# Nanobody variants against a YdhG-like domain-containing protein

Target sequence: MADKESFQEVFDALKPIFEDYAGRLAIQVDKPGEYYLETKTAMRKGQRFQFGGVKIGKAYVSLHLMPIYMNPKLQSTISPELKKRMQGKSCFNFTSVDPSHVAELKKLTKAGFDEFKTWGQQFGSA

Starting nanobody, numbered sequentially along the chain: QVQLQESGGGLVQAGGSLRLSCAASGRTDGIDWMGWFRQAPGKEREFVAAVILIGGTTYNADSVKGRFTISRDNAKNTVSLQMNSLKPEDTAVYYCAAKTIRPGTFEYDEYWGQGTQVTVSS

In silico complex, binder last:
């Protein structure tokens, strides 16, 4: 169906944002329609922290980026147009791709990764 | 779950200082984030300051940068907000908040205090 093909196109446009970090983060999930990254080392209570990823859902394709949830200043930098796609504080929902949204998401993901590196330096050296 | 209790609000003249405290009780060992928001009459609730308990990193909103300092008190379940050089525009209800992230997921719980009034007279 056209809707499912459109969601796959959205997923294919968004997944590369996270694939750039696969060598510096751990792949948690890599299967059709679902790609998620987590920290390579255990953080608090022996658990790895989720970083972010992309999933095809029933109504939309969702992109999660945990650093936005944890850093309200980073969240405040999100454009009004991209904020319209947000659900909660760490998830963006898409039924279609826009190159400007992809570009912004790339910048946010880099800023979020730099933040996670800082946290890991305090905890992840073990 | 988690209960949050604010204290330290009140009336102060412009240029003065106040120190807010927030005590967490209940299942506090899972708290990953604690912070403060505020809401003035007729405005949306806005972020003020937070501390990430993993690593201890703090963040301040630009509007309070250099004037407010969030710190974790010696008691592990308490955070404080030192508010200096107060201005009339800082008048608001200040809410303590805490977040618990479920490891391995993007699910979380948010907990809120009842709020404490801060009034800054000119």
């Amino acid at each position: 169906m056209a809707d499912k093909e459109s969601f796959q196109e959205v997923f294919d446009a968004l997944k590369p944002i996270f694939e750039d970090y696969a060598g510096r983060l751990a792949i948690q999930v890599d299967k059709p329609g679902e790609y998620y990254l987590e920290t390579k080392t255990a953080m608090r209570k022996g658990q790895r922290f989720q970083f972010g990823g992309v999933k095809i859902g029933k109504a939309y394709v969702s992109l999660h980026l945990m650093p936005i949830y944890m850093n309200p200043k980073l969240q405040s930098t999100i454009s009004p147009e991209l904020k319209k796609r947000m659900q909660g504080k760490s998830c963006f929902n898409f039924t279609s791709v826009d190159p400007s949204h992809v570009a912004e998401l790339k910048k946010l993901t880099k800023a979020g990764f730099d933040e996670f590196k800082t946290w890991g330096q305090q905890f992840g050296s073990a | 779950q988690v209960q949050l209790q604010e204290s330290g609000g009140g009336l102060v003249q412009a240029g003065g200082s106040l120190r807010l405290s927030c005590a967490a009780s209940g299942r506090t060992d899972g708290i990953d984030w604690m912070g403060w928001f505020r809401q003035a009459p007729g405005k949306e609730r806005e972020f003020v300051a937070a501390v990430i308990l993993i690593g201890g990193t703090t963040y301040n909103a630009d509007s309070v940068k250099g004037r407010f300092t969030i710190s974790r008190d010696n008691a592990k379940n308490t955070v404080s907000l030192q508010m200096n050089s107060l201005k009339p525009e800082d008048t608001a209800v200040y809410y303590c908040a805490a977040k618990t992230i479920r490891p391995g997921t993007f699910e979380y719980d948010e907990y809120w205090g009842q709020g404490t009034q801060v009034t800054v007279s000119s």

All structures and binding outcomes described here are computed rather than measured.

## I52->L

The binder's I52, in CDR2, rests against target M70 and W119. What happens when it becomes leucine?

The variant scores about level with the starting design, which remains the incumbent. L52 keeps both partners, although binder I54 loses target F49. The site seems to accept either branched hydrophobic shape.

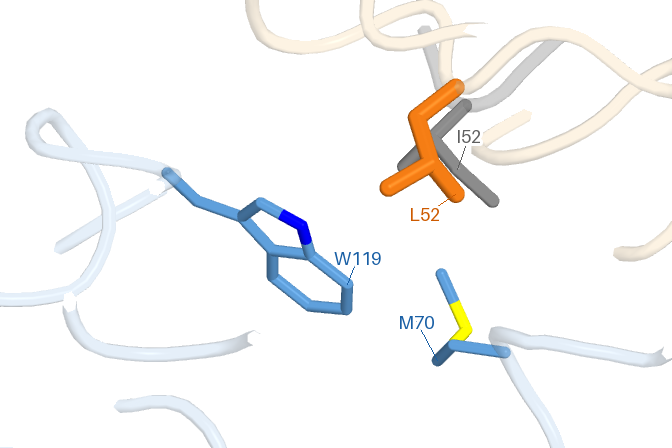
I52->L beside target M70 and W119, with the old side chain gray, the new one orange and target residues blue. Only one of the repeated predictions is pictured each time, with dashes for its possible hydrogen bonds; the discussion ignores those that don't recur across predictions.

## K99->I and E110->D

In CDR3, K99 lies against target Y69, hydrogen-bonds to its backbone and sits near the target's similarly charged K89, with which binder E110 forms a salt bridge. How do isoleucine at 99 and aspartate at 110 fare together?

The pair scores below the incumbent and is dropped. The model finds no reliable binding arrangement, so contacts cannot show which replacement is responsible.

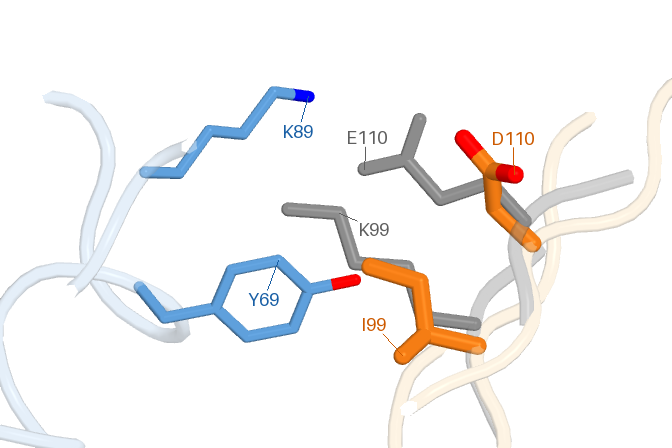
K99->I and E110->D with target Y69 and K89.

## E110->D

What if the only change is to shorten binder E110, the salt-bridge partner of target K89, to aspartate?

This variant is more likely to bind, by the model, and becomes the incumbent. D110 keeps the salt bridge and adds a hydrogen bond to target Y69, so the shorter acid appears well placed to serve both. That points to K99->I as the likely problem in the previous pair.

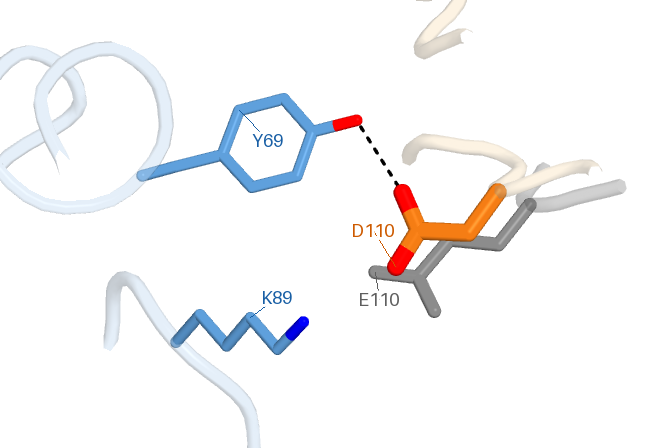
E110->D with target Y69 and K89.

## D32->W and A50->V

In CDR1, D32 forms a salt bridge with target R44 and touches target F49, while A50 in CDR2 has no lasting contact. What do tryptophan at 32 and valine at 50 do?

Together they score far above the incumbent, and both are carried forward. W32 meets target F49, M70, W119 and F123 and hydrogen-bonds to the M70 backbone, while V50 reaches target P72. Binder W33 shifts its hydrogen bond from the backbone of target M70 to that of Y69. Covering nonpolar surface probably outweighs the lost salt bridges, from position 32 to target R44 and from binder D29 to target K45. This variant alone cannot divide the credit.

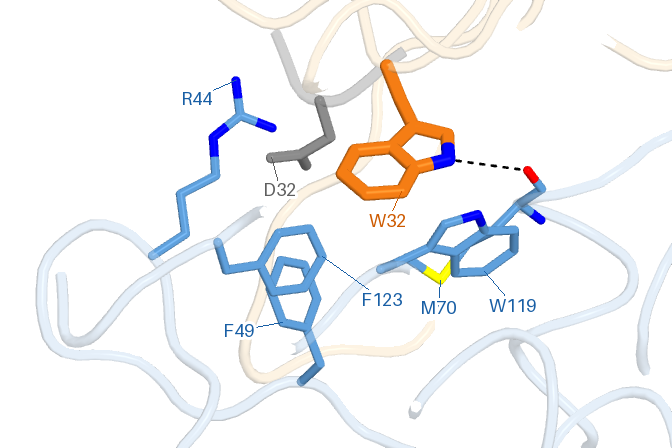
D32->W among target R44, F49, M70, W119 and F123.

## W32->D

Binder W32 now touches target F49, M70, W119 and F123. What follows if it returns to aspartate while V50 stays?

The reversal is predicted to destabilize the complex greatly, so W32 is kept. D32 recovers the salt bridge with target R44 but gives up the hydrophobic cluster. This isolates a large contribution from tryptophan, which an ion pair apparently cannot match.

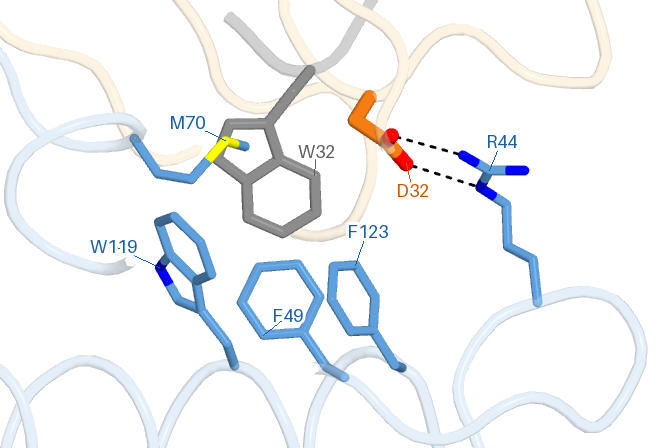
W32->D among target R44, F49, M70, W119 and F123.

## W33->K and K99->I

W33, in CDR1, contacts target M70 and P72 and hydrogen-bonds to the Y69 backbone. Binder K99 leans on Y69, near target K89. How does the design respond to lysine at 33 and isoleucine at 99?

It scores far below the incumbent, which stands. No dependable pose emerges. A charge beside nonpolar M70 and P72 may be costly, and K99->I is already suspect, but their effects cannot be separated.

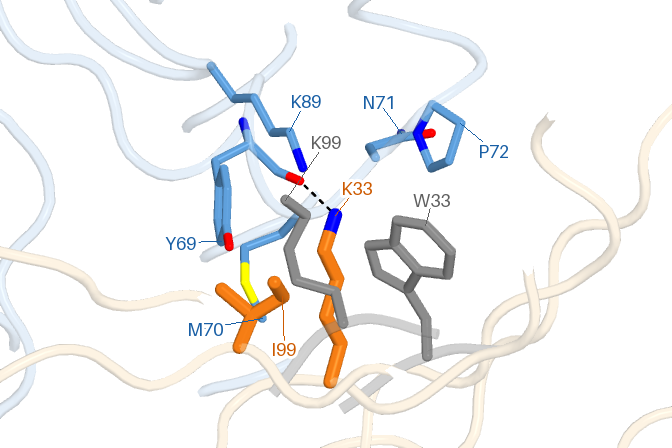
W33->K and K99->I with target Y69, M70, P72 and K89.

## W32->D and G55->S

Binder W32 sits among the target's F49, M70, W119 and F123, while G55 in CDR2 only grazes target Q122. What comes of pairing aspartate at 32 with serine at 55?

By the model, this variant is far less likely to bind, and it is set aside. Its placement on the target is uncertain. Losing tryptophan could account for the drop, leaving serine's effect unknown.

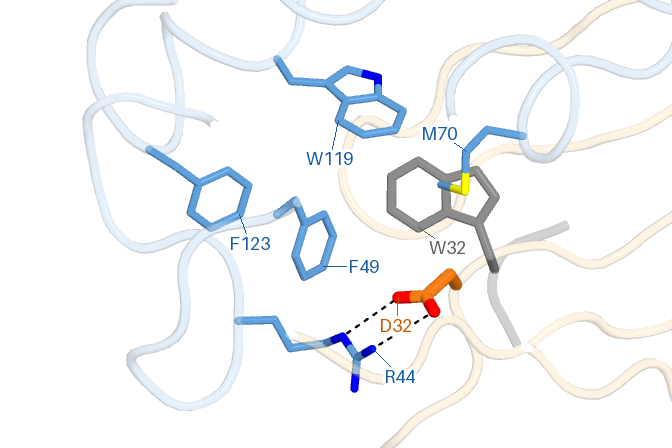
W32->D with target R44, F49, M70, W119 and F123.

## V50->L

Binder V50 rests on target P72. How does leucine, one carbon larger, compare?

Leucine scores far below valine, so V50 stays. There is no trustworthy pose to inspect, but the space beside P72 may be too tight for a longer side chain.

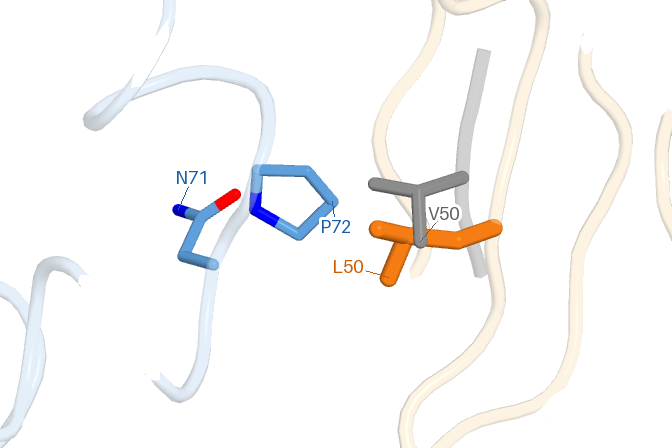
V50->L beside target N71 and P72.

## Y59->L

Y59, in CDR2, lies along target N71, K73 and E115 and hydrogen-bonds to target E115 and W119. What does leucine do here?

The replacement is predicted to destabilize the complex and is not kept. L59 touches only N71. This largely polar patch probably favors tyrosine for both its broad ring and its hydroxyl.

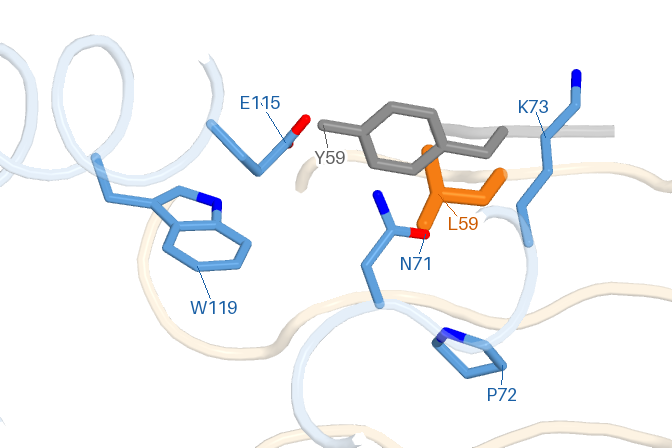
Y59->L with target N71, K73, E115 and W119.

## W32->Y

Binder W32 contacts target F49, M70, W119 and F123 and bonds to the M70 backbone. How does another aromatic residue, tyrosine, perform?

The variant falls far below the incumbent in score and is dropped. The model cannot place it reliably. Aromatic character alone seems insufficient, perhaps because the site suits tryptophan's larger ring system.

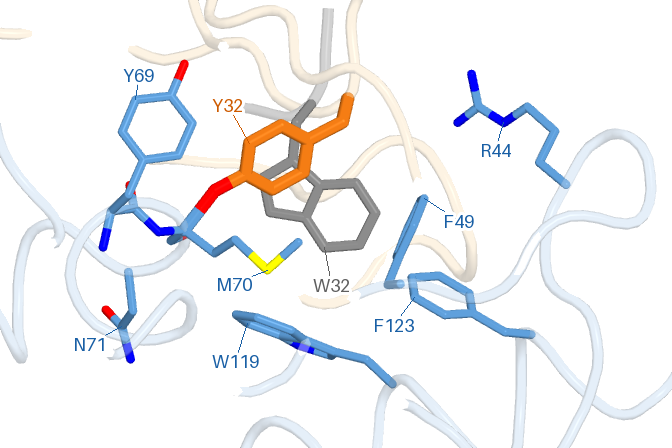
W32->Y among target R44, F49, M70, W119 and F123.

## G30->L

G30, in CDR1, just brushes target R44. What changes when it gains a leucine side chain?

Predicted binding is essentially unchanged, and the incumbent stays. L30 makes a backbone hydrogen bond to R44, but its side chain finds no packing partner, which may explain the flat result.

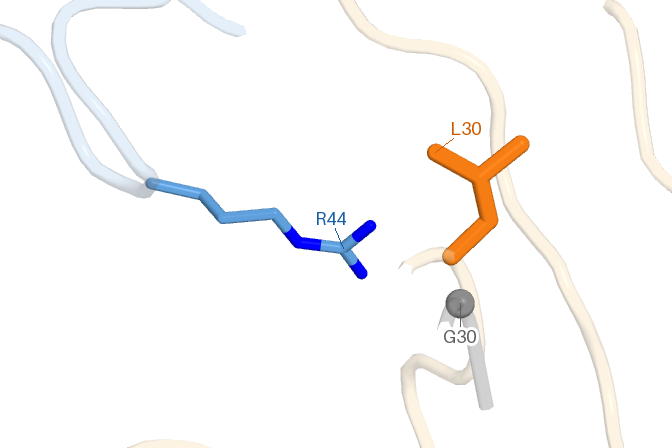
G30->L beside target R44.

## W33->V

Binder W33 touches target M70 and P72 and hydrogen-bonds to the Y69 backbone. What is the effect of the much smaller valine?

This variant scores above the incumbent and takes its place. V33 touches only M70, and its neighbors rearrange. Binder W32 gains target M43 and R44 but loses W119 and its bond to M70, while binder I52 gains M70 as I101 loses it. A smaller residue may let the loops settle more comfortably, though these mixed changes do not clearly explain the gain.

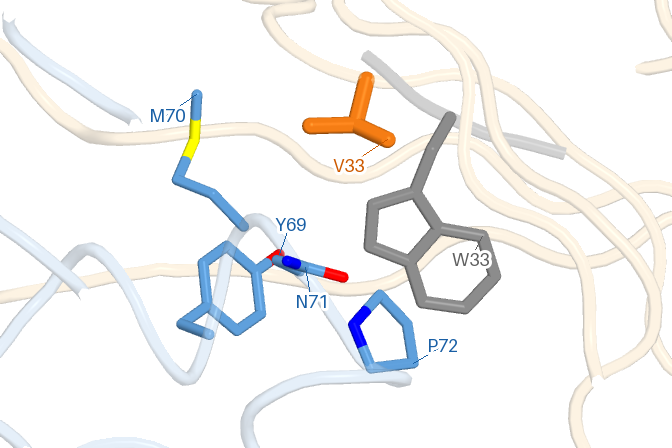
W33->V with target Y69, M70, N71 and P72.

## W32->D and K99->L

Binder W32 now meets target M43, R44, F49 and M70. Binder K99 touches target Y69 and P72 and bonds to the Y69 backbone, still near K89. Where do aspartate at 32 and leucine at 99 leave the design?

The model rates it less likely to bind, and the incumbent holds. D32 has only a salt bridge to R44, and L99 only a contact with Y69. Removing the repulsion from K89 apparently does not repay the combined losses.

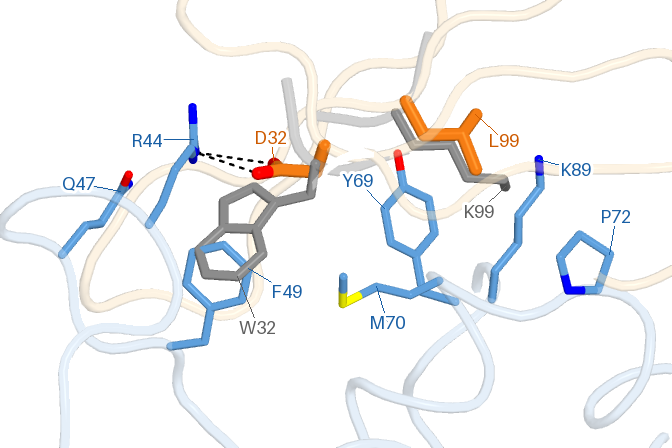
W32->D and K99->L with target R44, F49, Y69, M70, P72 and K89.

## W32->D and Y108->F

Y108, in CDR3, contacts target M66, Y69 and K89 and hydrogen-bonds to the K89 backbone, while binder W32 covers target M43, R44, F49 and M70. What results from aspartate at 32 with phenylalanine at 108?

The pair scores below the incumbent, and neither is kept. D32 touches F49 and pairs with R44, while F108, lacking the hydroxyl, retains only Y69. Both sites lose contacts, so either may contribute.

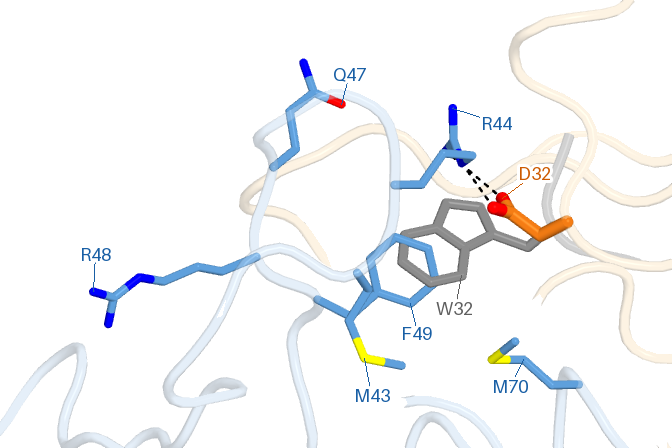
W32->D with target M43, R44, F49 and M70.

## D29->S

In the incumbent, D29 of CDR1 makes only glancing contact with target R44 and K45. How does uncharged serine compare?

The two score about the same, so D29 remains. S29 forms a backbone hydrogen bond to R44, while binder I54 loses target F123. The charge at 29 seems to matter little here.

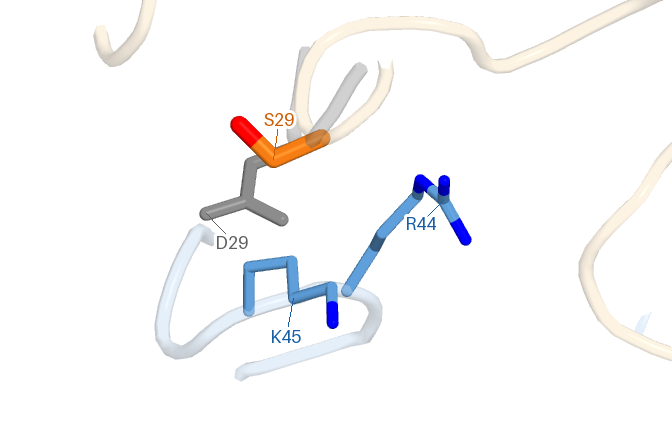
D29->S beside target R44 and K45.

## P103->L

P103, in CDR3, sits against target Q47. What happens with the more flexible leucine?

The predicted stability of the complex hardly moves, and the incumbent is retained. L103 keeps Q47 and adds target F49. Gains elsewhere, including a backbone hydrogen bond from binder G104 to target Q50, may be offset by losses such as that from binder T100 to target Y69.

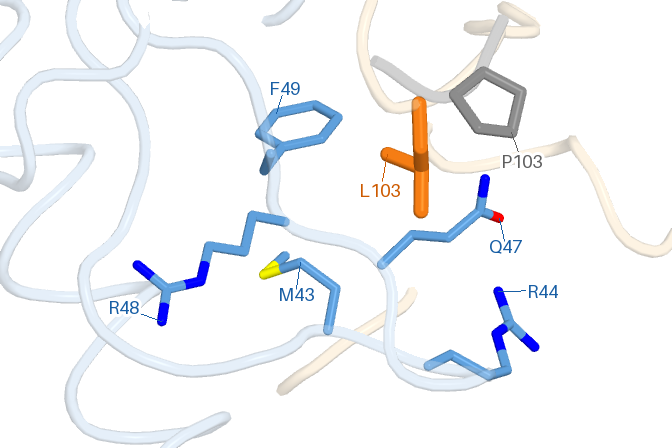
P103->L with target R44, Q47 and F49.

## What the target wants from a binder

The best design overall carries D32->W, W33->V, A50->V and E110->D. It scores far above the start, with a confidently predicted interface.

Final sequence: QVQLQESGGGLVQAGGSLRLSCAASGRTDGIWVMGWFRQAPGKEREFVAVVILIGGTTYNADSVKGRFTISRDNAKNTVSLQMNSLKPEDTAVYYCAAKTIRPGTFEYDDYWGQGTQVTVSS

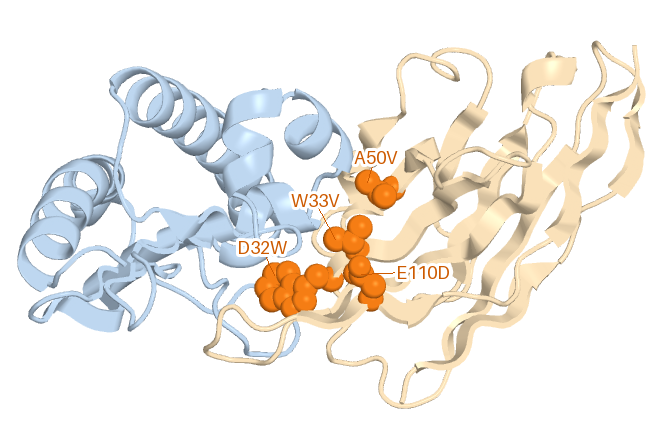
The final complex, with the target pale blue, the binder pale orange and side chains that differ from the start as orange spheres.

The predictions favor hydrophobic coverage of the target surface around M43, F49, M70, W119 and F123. Tryptophan at binder position 32 is the clearest preference, supported by I52 and I54. Size matters nearby: valine is favored over tryptophan at 33 and strongly over leucine at 50.

At the polar patches, the model prefers tyrosine at binder position 59, facing target N71, K73 and E115, and aspartate at 110, linking target Y69 and K89. Binder F106 also spans much of the interface, though no variant tests it. Binder K99 and Y108 seem worth keeping, but they are only ever replaced alongside another residue.

The replacements tried at binder positions 29, 30, 52 and 103 make little predicted difference. Those to avoid, by the model, are aspartate or tyrosine at 32, leucine at 50 or 59, and lysine at 33 combined with isoleucine at 99.